The binder covered a patch of a predicted bacterial dehydrogenase made up of the exposed face of several β-strands and the loops around them. The strands presented a partly hydrophobic surface, while the loops carried many charged side chains. All structures and binding outcomes described here were computed, and none was measured.

Target sequence: MDKIRLTHIGLGRWGFDWARDILPGHPDVEVVAYVDSDEAALRRVQKELGASPGICFAETRAALRSVASDGVVICLPIALHAPVAREALQAGRHVVVEKPFTATLQEAHELADLAEARRRVLMVSQNYRYFPAPVMAAEFVRQGHFGKLSQIKIDFRRNAPVEGHNYWALRNPLLVDMAVHHYDLVRMVVGEDPVELSCRSWNPPGSPFTGDPCGAIVLTFPNGVAVSYRGSWLDQGPQTAWAGEWQMDFERGSVLWTSRADRPNSLARERFATKRPNAEIEVQTLPRMPLYGRKGVLAAFATVIRTGREPPDFPSGRSNIATLAIIEAALKSSAATGASQCLADVLASTSKAGVRR

Starting design, an 89-residue minibinder: SFFFFFFFKSAPSMIKYFVAVAKQYEEELKRAKEEGDKEGFMEVMEDFIEFMEEVEEELKLRFGDEEGLEKLKNLIEYFLKRAEEIEKR

Modelled complex:
């Protein structure tokens, strides 16, 4: 099959990681142009990756006009996600954009509407969805192997990011920057969106963080499932994998899993175990995924472009609105000392809101 | 990580867990080698060594099983030798 031609927009630290480790040699996509306003970033892809200067551009418009492409991959600061995605969609390109999707729910709605009107794919790179353990966890819920799911508990524990990481300066290092992965995974694994949540966050005395590095959330779902999430950037005990430690309780057993090792492309922390009543825990063989993580994102992007069919677990811009609503509800709940938030009200407050300038 | 360790009732079950996870690390090392990813190989190896140390410590602390501990140490040596062979390919 012909490869999907991509313009790569954004070559900061994470964008360069995409350019070096994810995009080269991918069976479904190829990079046909690079965009970054920072000349040093463009020189880096030329020097280290052999990119021709003739396909390197300071501006998105110049790249899209000069080089034919099917879509774009966007790895930019969040404030630039919506305007750049809009420009690409208006230029007739499919879009995959890094998480978090947009700065506001209104921007997310506008982009989803635009993508649908232009009949273009808009995908959010929720790459945690494309690892073996959470895929198997979602399958266990969907197939009913242990009966109905009743509850999930999730624990995320890290002890301050490594030097050179800007987590300490973030306003919402846990509830927004990190936990967006966990909210999105909960939606995929449960197979439904939450209806209500309550959230507290806190910043312990002496912490190096500007915003709250710790938090706890209870999510409830229409099917009766309850999820408890606790996260910390200041945990001095054993560290978790990035997707956290998950225990899922069903009518006839439990599932325990972790996912997402320290190295973004490693499968070393993909672990899935079952526990039946009165039996020992059993580690299960995970599904083989030739393309996973961000490579899995690109494979799914290409497949939807080629077929026109979005599978149920596809992290479209439209679907990701529910993940962003959890973020907003969590922030509102925490600001109101844990007061319960209705997700439908959060979503309604942004639909058809007045024009903003 | 201690998360899975709380569910084991015996040293043999923890050793079975060790073997299952060690095989996953081995496949990761093979993939990194096939892709020419030297930095990735080293990072996986460091994580694997940390995992070996965690299991050894927990098996000793939770069960005090000298026979189980000796078997685990032999398995650790076995997987370290295999990792070296993969690196040389």
């Amino acid at each position: 099959m012909d490869k999907i031609r991509l313009t790569h927009i954004g070559l900061g630290r994470w964008g360069f990681d995409w350019a070096r480790d994810i995009l080269p040699g991918h069976p479904d996509v190829e990079v046909v142009a690079y965009v970054d306003s920072d000349e040093a970033a463009l020189r880096r892809v030329q020097k280290e990756l052999g990119a021709s200067p003739g396909i390197c551009f300071a501006e998105t418009r110049a790249a899209l006009r000069s080089v034919a492409s099917d879509g774009v991959v966007i790895c930019l600061p969040i404030a630039l996600h919506a305007p750049v995605a809009r420009e690409a969609l208006q230029a007739g390109r499919h879009v995959v954009v890094e998480k978090p999707f947009t700065a506001t729910l209104q921007e997310a709605h506008e982009l989803a509407d635009l993508a649908e009107a232009r009949r273009r794919v808009l995908m959010v790179s929720q790459n945690y969805r494309y690892f073996p353990a959470p895929v198997m966890a979602a399958e266990f819920v969907r197939q009913g192997h242990f009966g109905k799911l009743s509850q999930i508990k999730i624990d995320f524990r890290r002890n301050a990011p490594v030097e050179g990481h800007n987590y300490w300066a973030l306003r919402n290092p846990l509830l927004v920057d990190m936990a967006v992965h966990h909210y999105d995974l909960v939606r995929m694994v449960v197979g439904e969106d939450p209806v209500e949540l309550s959230c507290r966050s806190w910043n312990p005395p002496g912490s190096p963080f500007t915003g709250d590095p710790c938090g706890a959330i209870v999510l409830t779902f229409p099917n009766g499932v309850a999820v408890s999430y606790r996260g910390s950037w200041l945990d001095q005990g054993p560290q978790t994998a990035w997707a956290g430690e998950w225990q899922m309780d069903f009518e006839r057993g439990s599932v325990l899993w972790t996912s997402r090792a320290d190295r973004p492309n490693s499968l070393a922390r993909e672990r899935f175990a079952t526990k039946r009543p009165n039996a020992e825990i059993e580690v299960q063989t995970l599904p083989r995924m030739p393309l996973y993580g961000r490579k899995g994102v690109l494979a799914a992007f290409a497949t939807v472009i080629r077929t026109g069919r979005e599978p149920p677990d596809f992290p479209s811009g439209r679907s990701n609105i529910a993940t962003l609503a959890i973020i907003e509800a969590a922030l509102k709940s925490s600001a109101a000392t844990g007061a319960s938030q209705c997700l439908a009200d959060v979503l309604a407050s942004t639909s058809k809101a007045g024009v903003r300038r | 990580s201690f998360f899975f360790f709380f569910f084991f009732k015996s040293a043999p079950s923890m050793i079975k867990y060790f073997v299952a996870v060690a095989k996953q690390y081995e496949e990761e090392l093979k993939r990194a080698k096939e892709e020419g990813d030297k930095e990735g190989f080293m990072e996986v190896m460091e994580d694997f060594i940390e995992f070996m140390e965690e299991v050894e410590e927990e098996l000793k602390l939770r069960f005090g099983d000298e026979e189980g501990l000796e078997k685990l140490k032999n398995l650790i040596e076995y997987f370290l030798k295999r990792a070296e062979e993969i690196e040389k390919r």

Mutations were always in the binder, and every residue numbered above 200 belongs to the target. Initially, Phe3, Phe4 and Phe7 of the binder's first helix lay on the strands around Leu256. The second helix ran past Val283, Arg271 and Leu267, and the third reached Arg263. Each mutant was compared with the template, meaning the best design up to that point.

All told, the Lys9 to Ser mutant was predicted to bind no differently, and the template was kept. Lys9, in the loop after the first helix, had rested against the target's Glu280, which serine only grazed. The long, positive side chain seemed dispensable.

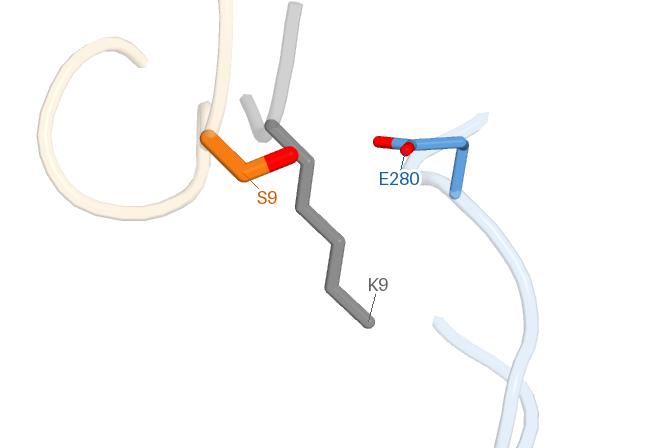
Lys9 to Ser beside Glu280, with the old side chain gray, the new one orange and target residues blue. These views use one predicted model apiece and draw its polar contacts as dashes; the discussion ignores those that don't recur across predictions.

Mutating Phe7 to Met, Arg31 to Glu and Asp47 to Thr appeared in the model to impair binding, and the mutant was discarded. In the template, Phe7 lay against Leu256 and Ile281, Arg31 hydrogen-bonded to Tyr292, and Asp47 was marginal to the interface. The mutant could not be placed reliably, so the cause remained unclear.

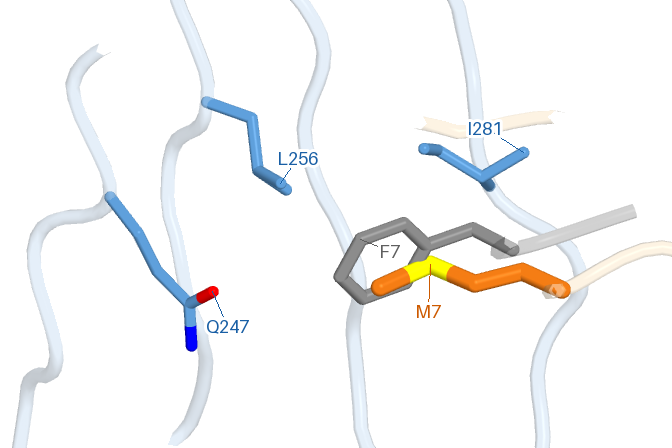
Phe7 to Met, with target residues Gln247, Leu256 and Ile281.

Taken alone, Glu43 to Tyr was expected to tighten binding, and this mutant became the template. In the third helix, Glu43 had formed a salt bridge with Arg263. Tyrosine lay against both Asp262 and Arg263 and hydrogen-bonded to the Asp262 backbone, while Arg31 gained a bond to the Pro290 backbone. A broad ring with a polar tip probably suited this loop better than an exposed ion pair.

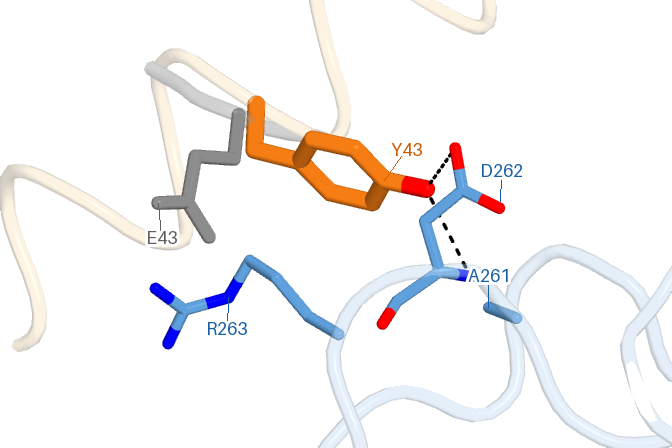
Glu43 to Tyr, with target residues Ala261, Asp262 and Arg263.

The pairing of Phe4 to Leu with Tyr43 to Met greatly reduced predicted affinity and was rejected. Phe4 had spanned Leu256, Thr258, Arg271 and Ala273, whereas leucine reached only Leu256. Methionine kept Arg263 but lost Asp262, and Phe3 came away from Trp246 and Thr258. Either lost ring could have been responsible.

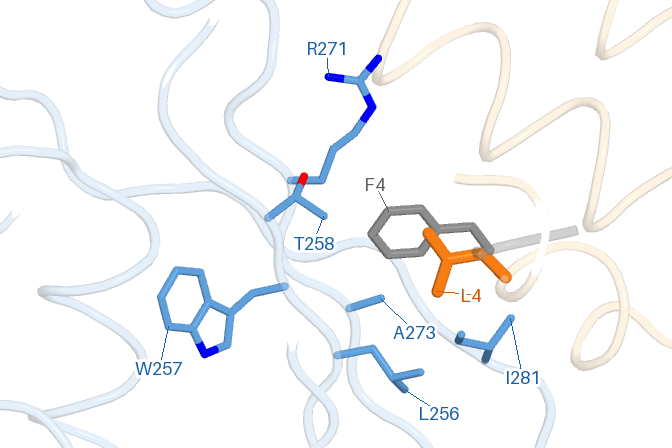
Phe4 to Leu, with target residues including Leu256, Thr258, Arg271 and Ala273.

With Phe8 to Val, the binder was predicted to bind much more tightly, and the mutation was carried forward. This loop residue had rested on Ile281, and valine merely brushed Glu280 and Ile281. Farther off, Tyr43 gained Ala261 and Ser266, while Arg31 lost its Pro290 bond. The local contacts did not explain the gain, though removing bulk may have let the binder seat better.

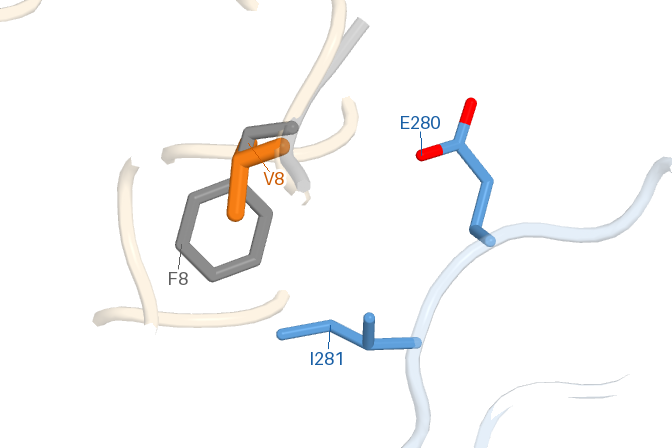
Phe8 to Val, with target residues Glu280 and Ile281.

All told, the mutant combining Ser1 to Arg, Gln24 to Trp and Asp37 to Trp bound far more weakly in the prediction and was set aside. Arg1 reached Pro238. Trp24, in the second helix, met Glu270 and Leu286 but gave up glutamine's hydrogen bonds to Arg271 and the Gln284 backbone. Trp37 traded a salt bridge with Arg263 for contact with Asn265, Ser266 and Tyr292, and Tyr43 lost Ala261 and Asp262. The added bulk apparently did not replace the polar pairings.

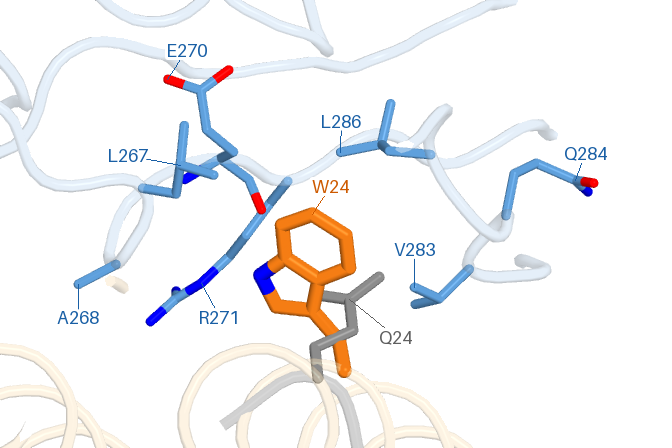
Gln24 to Trp, with target residues including Glu270, Arg271, Gln284 and Leu286.

Modeled together, Phe7 to Leu, Glu28 to Arg and Asp47 to Ser appeared to impair binding severely, leaving the template unchanged. Leu7 retained Leu256 and Ile281 and added Lys275. Arg28 kept glutamate's contact with Leu267 and bonded to the backbone of Leu267, Ala268 and Glu270. However, Ser47 lacked the salt bridge that Asp47 had by then formed with Arg269, and Phe3 lost Thr258. These losses may have outweighed the new bonds, but no mutation was isolated.

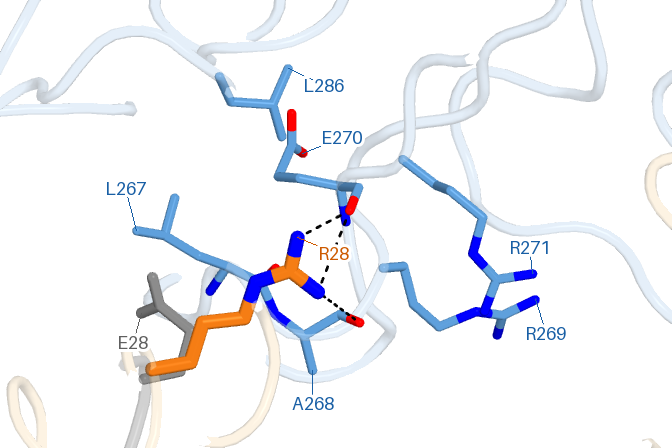
Glu28 to Arg, with target residues including Leu267, Ala268 and Glu270.

The Lys9 to Arg and Ala20 to Met mutant was expected to bind much less tightly and was also dropped. Position 9 still only skimmed Glu280, and position 20 still met Val283, so the contacts offered no clear explanation. Methionine may have been too large where the second helix passed close to the target.

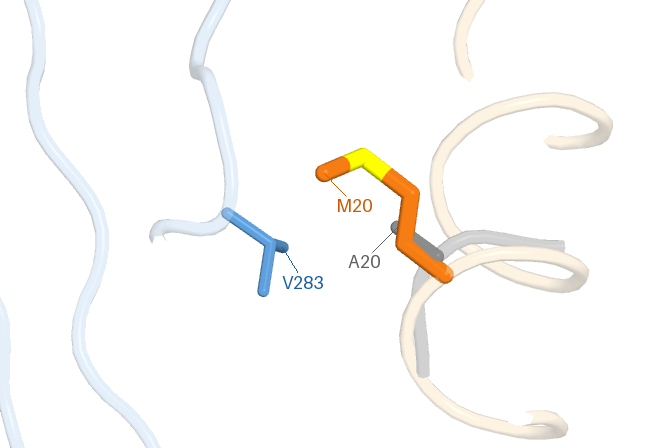
Ala20 to Met, with target residue Val283.

Combining Lys9 to Ser with Gly40 to Asn enhanced predicted affinity, and both mutations entered the template. Ser9 now hydrogen-bonded to Glu280. In the third helix, Gly40 had scarcely reached Arg263, whereas asparagine lay against Ser266 and hydrogen-bonded to it. Glu39 also paired with Arg263, and Tyr43 reached Ala268. Ser9 alone had been neutral, but on an earlier template, so the gain could not be assigned to Asn40.

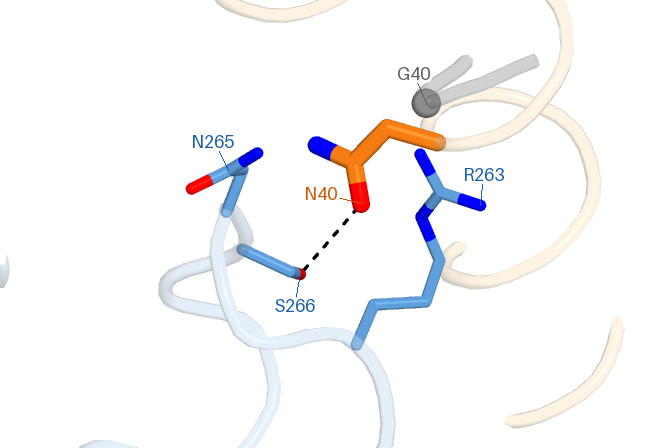
Gly40 to Asn, with target residues Arg263, Asn265 and Ser266.

With Phe4 to Asp, the binder was predicted to bind far more loosely, and phenylalanine was retained. The ring had covered Leu256, Trp257, Thr258, Arg271 and Ala273, while aspartate made no stable contact. The binder shifted, separating Phe3 from Glu245 and Trp246, and Asp37 from Arg263. Together with the earlier leucine mutant, this suggested that the site needed a large hydrophobic side chain.

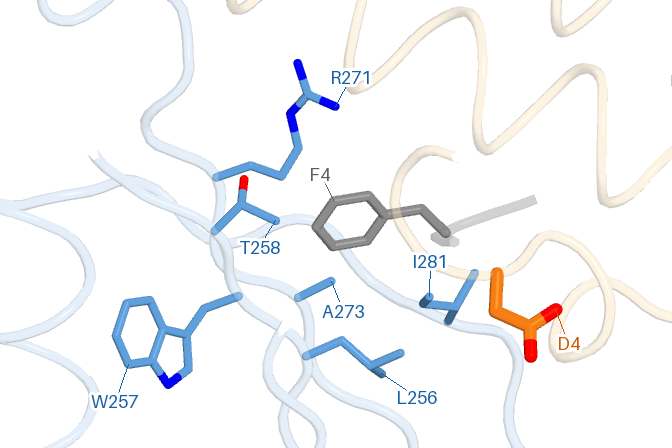
Phe4 to Asp, with target residues including Leu256, Trp257, Thr258 and Arg271.

All told, the Tyr25 to Phe, Val44 to Ile and Asp47 to Tyr mutant bound about as well as the template in the model and did not replace it. Positions 25 and 44 stayed peripheral. Tyr47 exchanged the salt bridge with Arg269 for a hydrogen bond and lay against Ala268 and Arg269, plausibly an even trade.

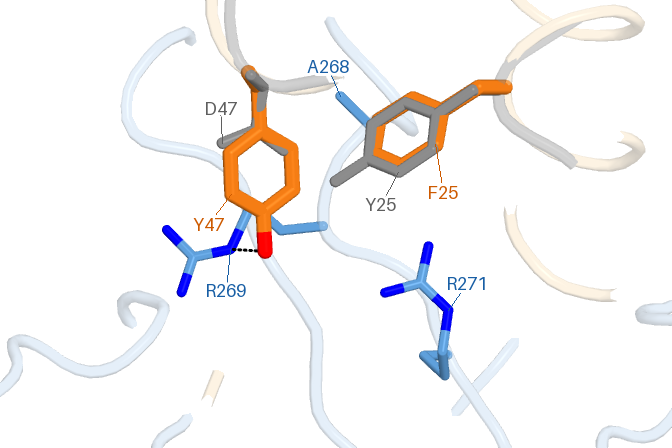
Asp47 to Tyr and Tyr25 to Phe, with target residues Ala268, Arg269 and Arg271.

Modeling Phe7 to Val, Ala20 to Phe and Val21 to Glu indicated strongly impaired binding, and none was kept. The original residues had met Leu256 and Ile281, Val283, and Arg271, respectively. No dependable arrangement emerged for the mutant. A lost ring, crowding at Val283 or a new charge at a nonpolar contact could each have contributed.

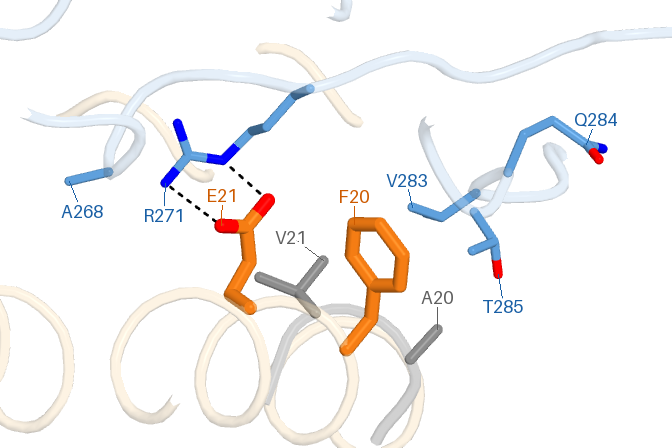
Ala20 to Phe and Val21 to Glu, with target residues including Arg271 and Val283.

Taken alone, Ser13 to Gly was expected to bind about as tightly as the template, which remained in place. Glycine lost the hydrogen bond from the second helix to Glu280, but the binder's Ser10 formed one instead and may have compensated.

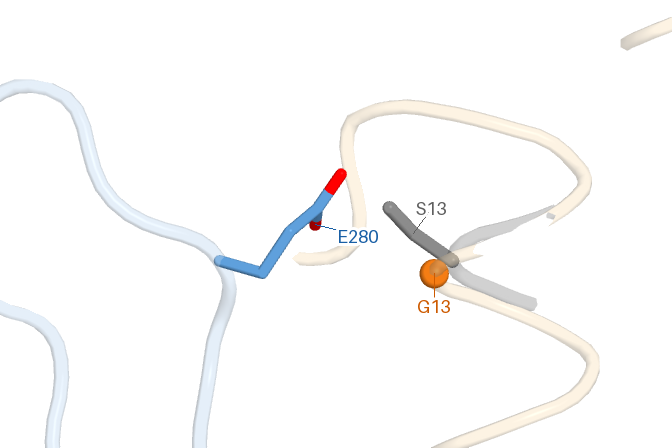
Ser13 to Gly, with target residue Glu280.

The combination of Phe3 to Trp, Glu28 to Leu and Asn40 to Glu was roughly neutral for predicted affinity and was not adopted. Trp3 exchanged Thr258 for Trp257, and Leu28 kept Leu267. Glu40 preserved the Ser266 bond while adding a salt bridge with Arg263 and a bond to the Leu267 backbone. These gains were possibly offset as Phe4 lost Trp257 and Thr258, and Tyr43 lost Asp262.

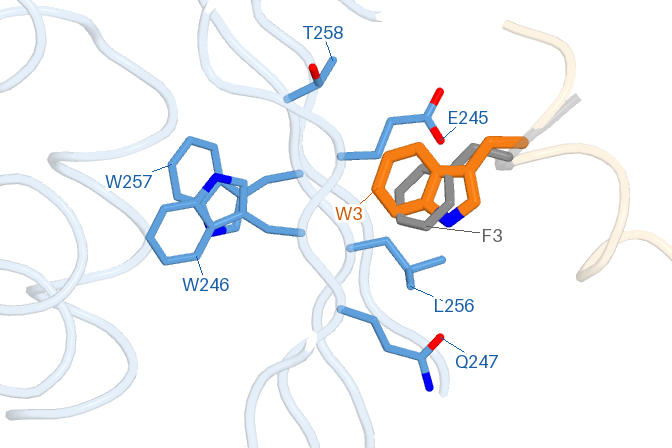
Phe3 to Trp, with target residues including Glu245, Trp246, Trp257 and Thr258.

With Phe2 to Asn, Tyr17 to Phe and Glu28 to Leu, the binder was predicted to bind more tightly, and this mutant became the template. Asn2 gave up the contact with Pro238. In the second helix, Phe17 added Ile281 to Val283, and Leu28 placed a nonpolar side chain against Leu267. Phe4 also reached Ile281, Asp47 met Ala268, and Arg31 bonded to the Arg288 backbone. Closer hydrophobic packing was a plausible cause, although the mutations' effects could not be separated.

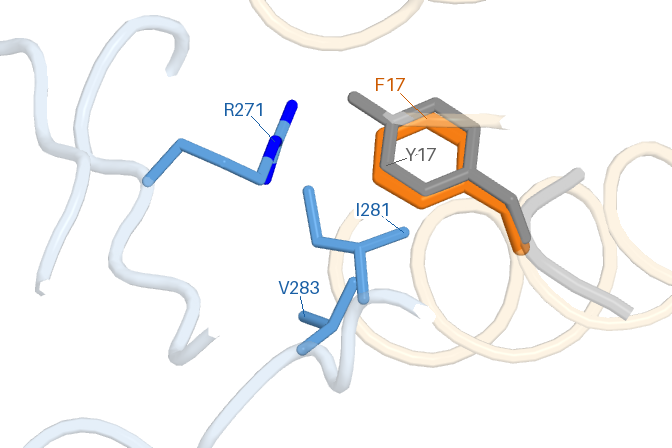
Tyr17 to Phe, with target residues Arg271, Ile281 and Val283.

All told, the Leu28 to Tyr mutant was predicted to bind no differently, so leucine stayed. Tyrosine kept Leu267 and added Ala268 and a hydrogen bond to the Glu270 backbone, but Arg31 lost its Arg288 bond, perhaps cancelling the benefit.

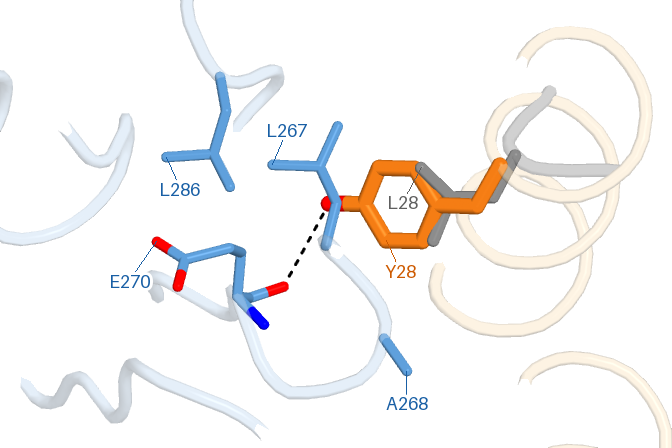
Leu28 to Tyr, with target residues Leu267, Ala268, Glu270 and Leu286.

The best design carried Phe2 to Asn, Phe8 to Val, Lys9 to Ser, Tyr17 to Phe, Glu28 to Leu, Gly40 to Asn and Glu43 to Tyr. It was predicted to bind far better than the starting design, through a confidently modeled interface.

Final design: SNFFFFFVSSAPSMIKFFVAVAKQYEELLKRAKEEGDKENFMYVMEDFIEFMEEVEEELKLRFGDEEGLEKLKNLIEYFLKRAEEIEKR

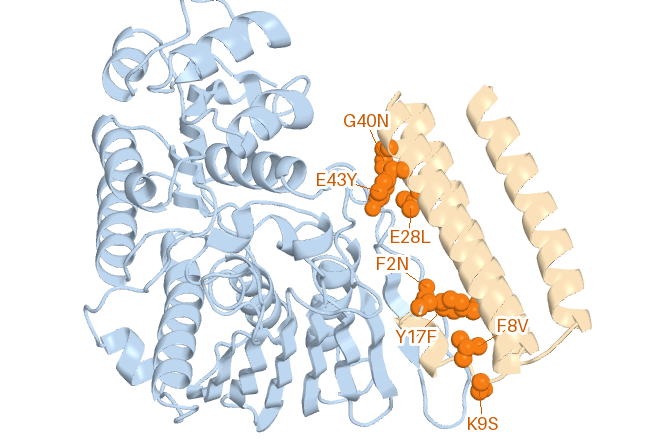
The final complex, with the target pale blue, the binder pale orange and side chains that differ from the start as orange spheres.

Overall, the predictions favored aromatic residues at binder positions 3, 4 and 7 over the strands around Leu256, with the clearest evidence for Phe4. Beside them, they favored valine over phenylalanine at position 8. The preferred second helix placed nonpolar Phe17, Ala20 and Val21 against Ile281, Val283 and Arg271, and leucine or tyrosine at position 28 against Leu267. On the target's loops, the predictions favored Tyr43 along Ala261 to Arg263, hydrogen bonds from Gln24 and Asn40, and acids such as Asp37 and Asp47 facing Arg263 and Arg269, although tyrosine was tolerated at position 47. The clearest change to avoid was a small, charged residue at position 4. Replacing Phe7, enlarging Ala20 and putting tryptophan at positions 24 and 37 also accompanied weaker predicted binding, but only in combination with other mutations.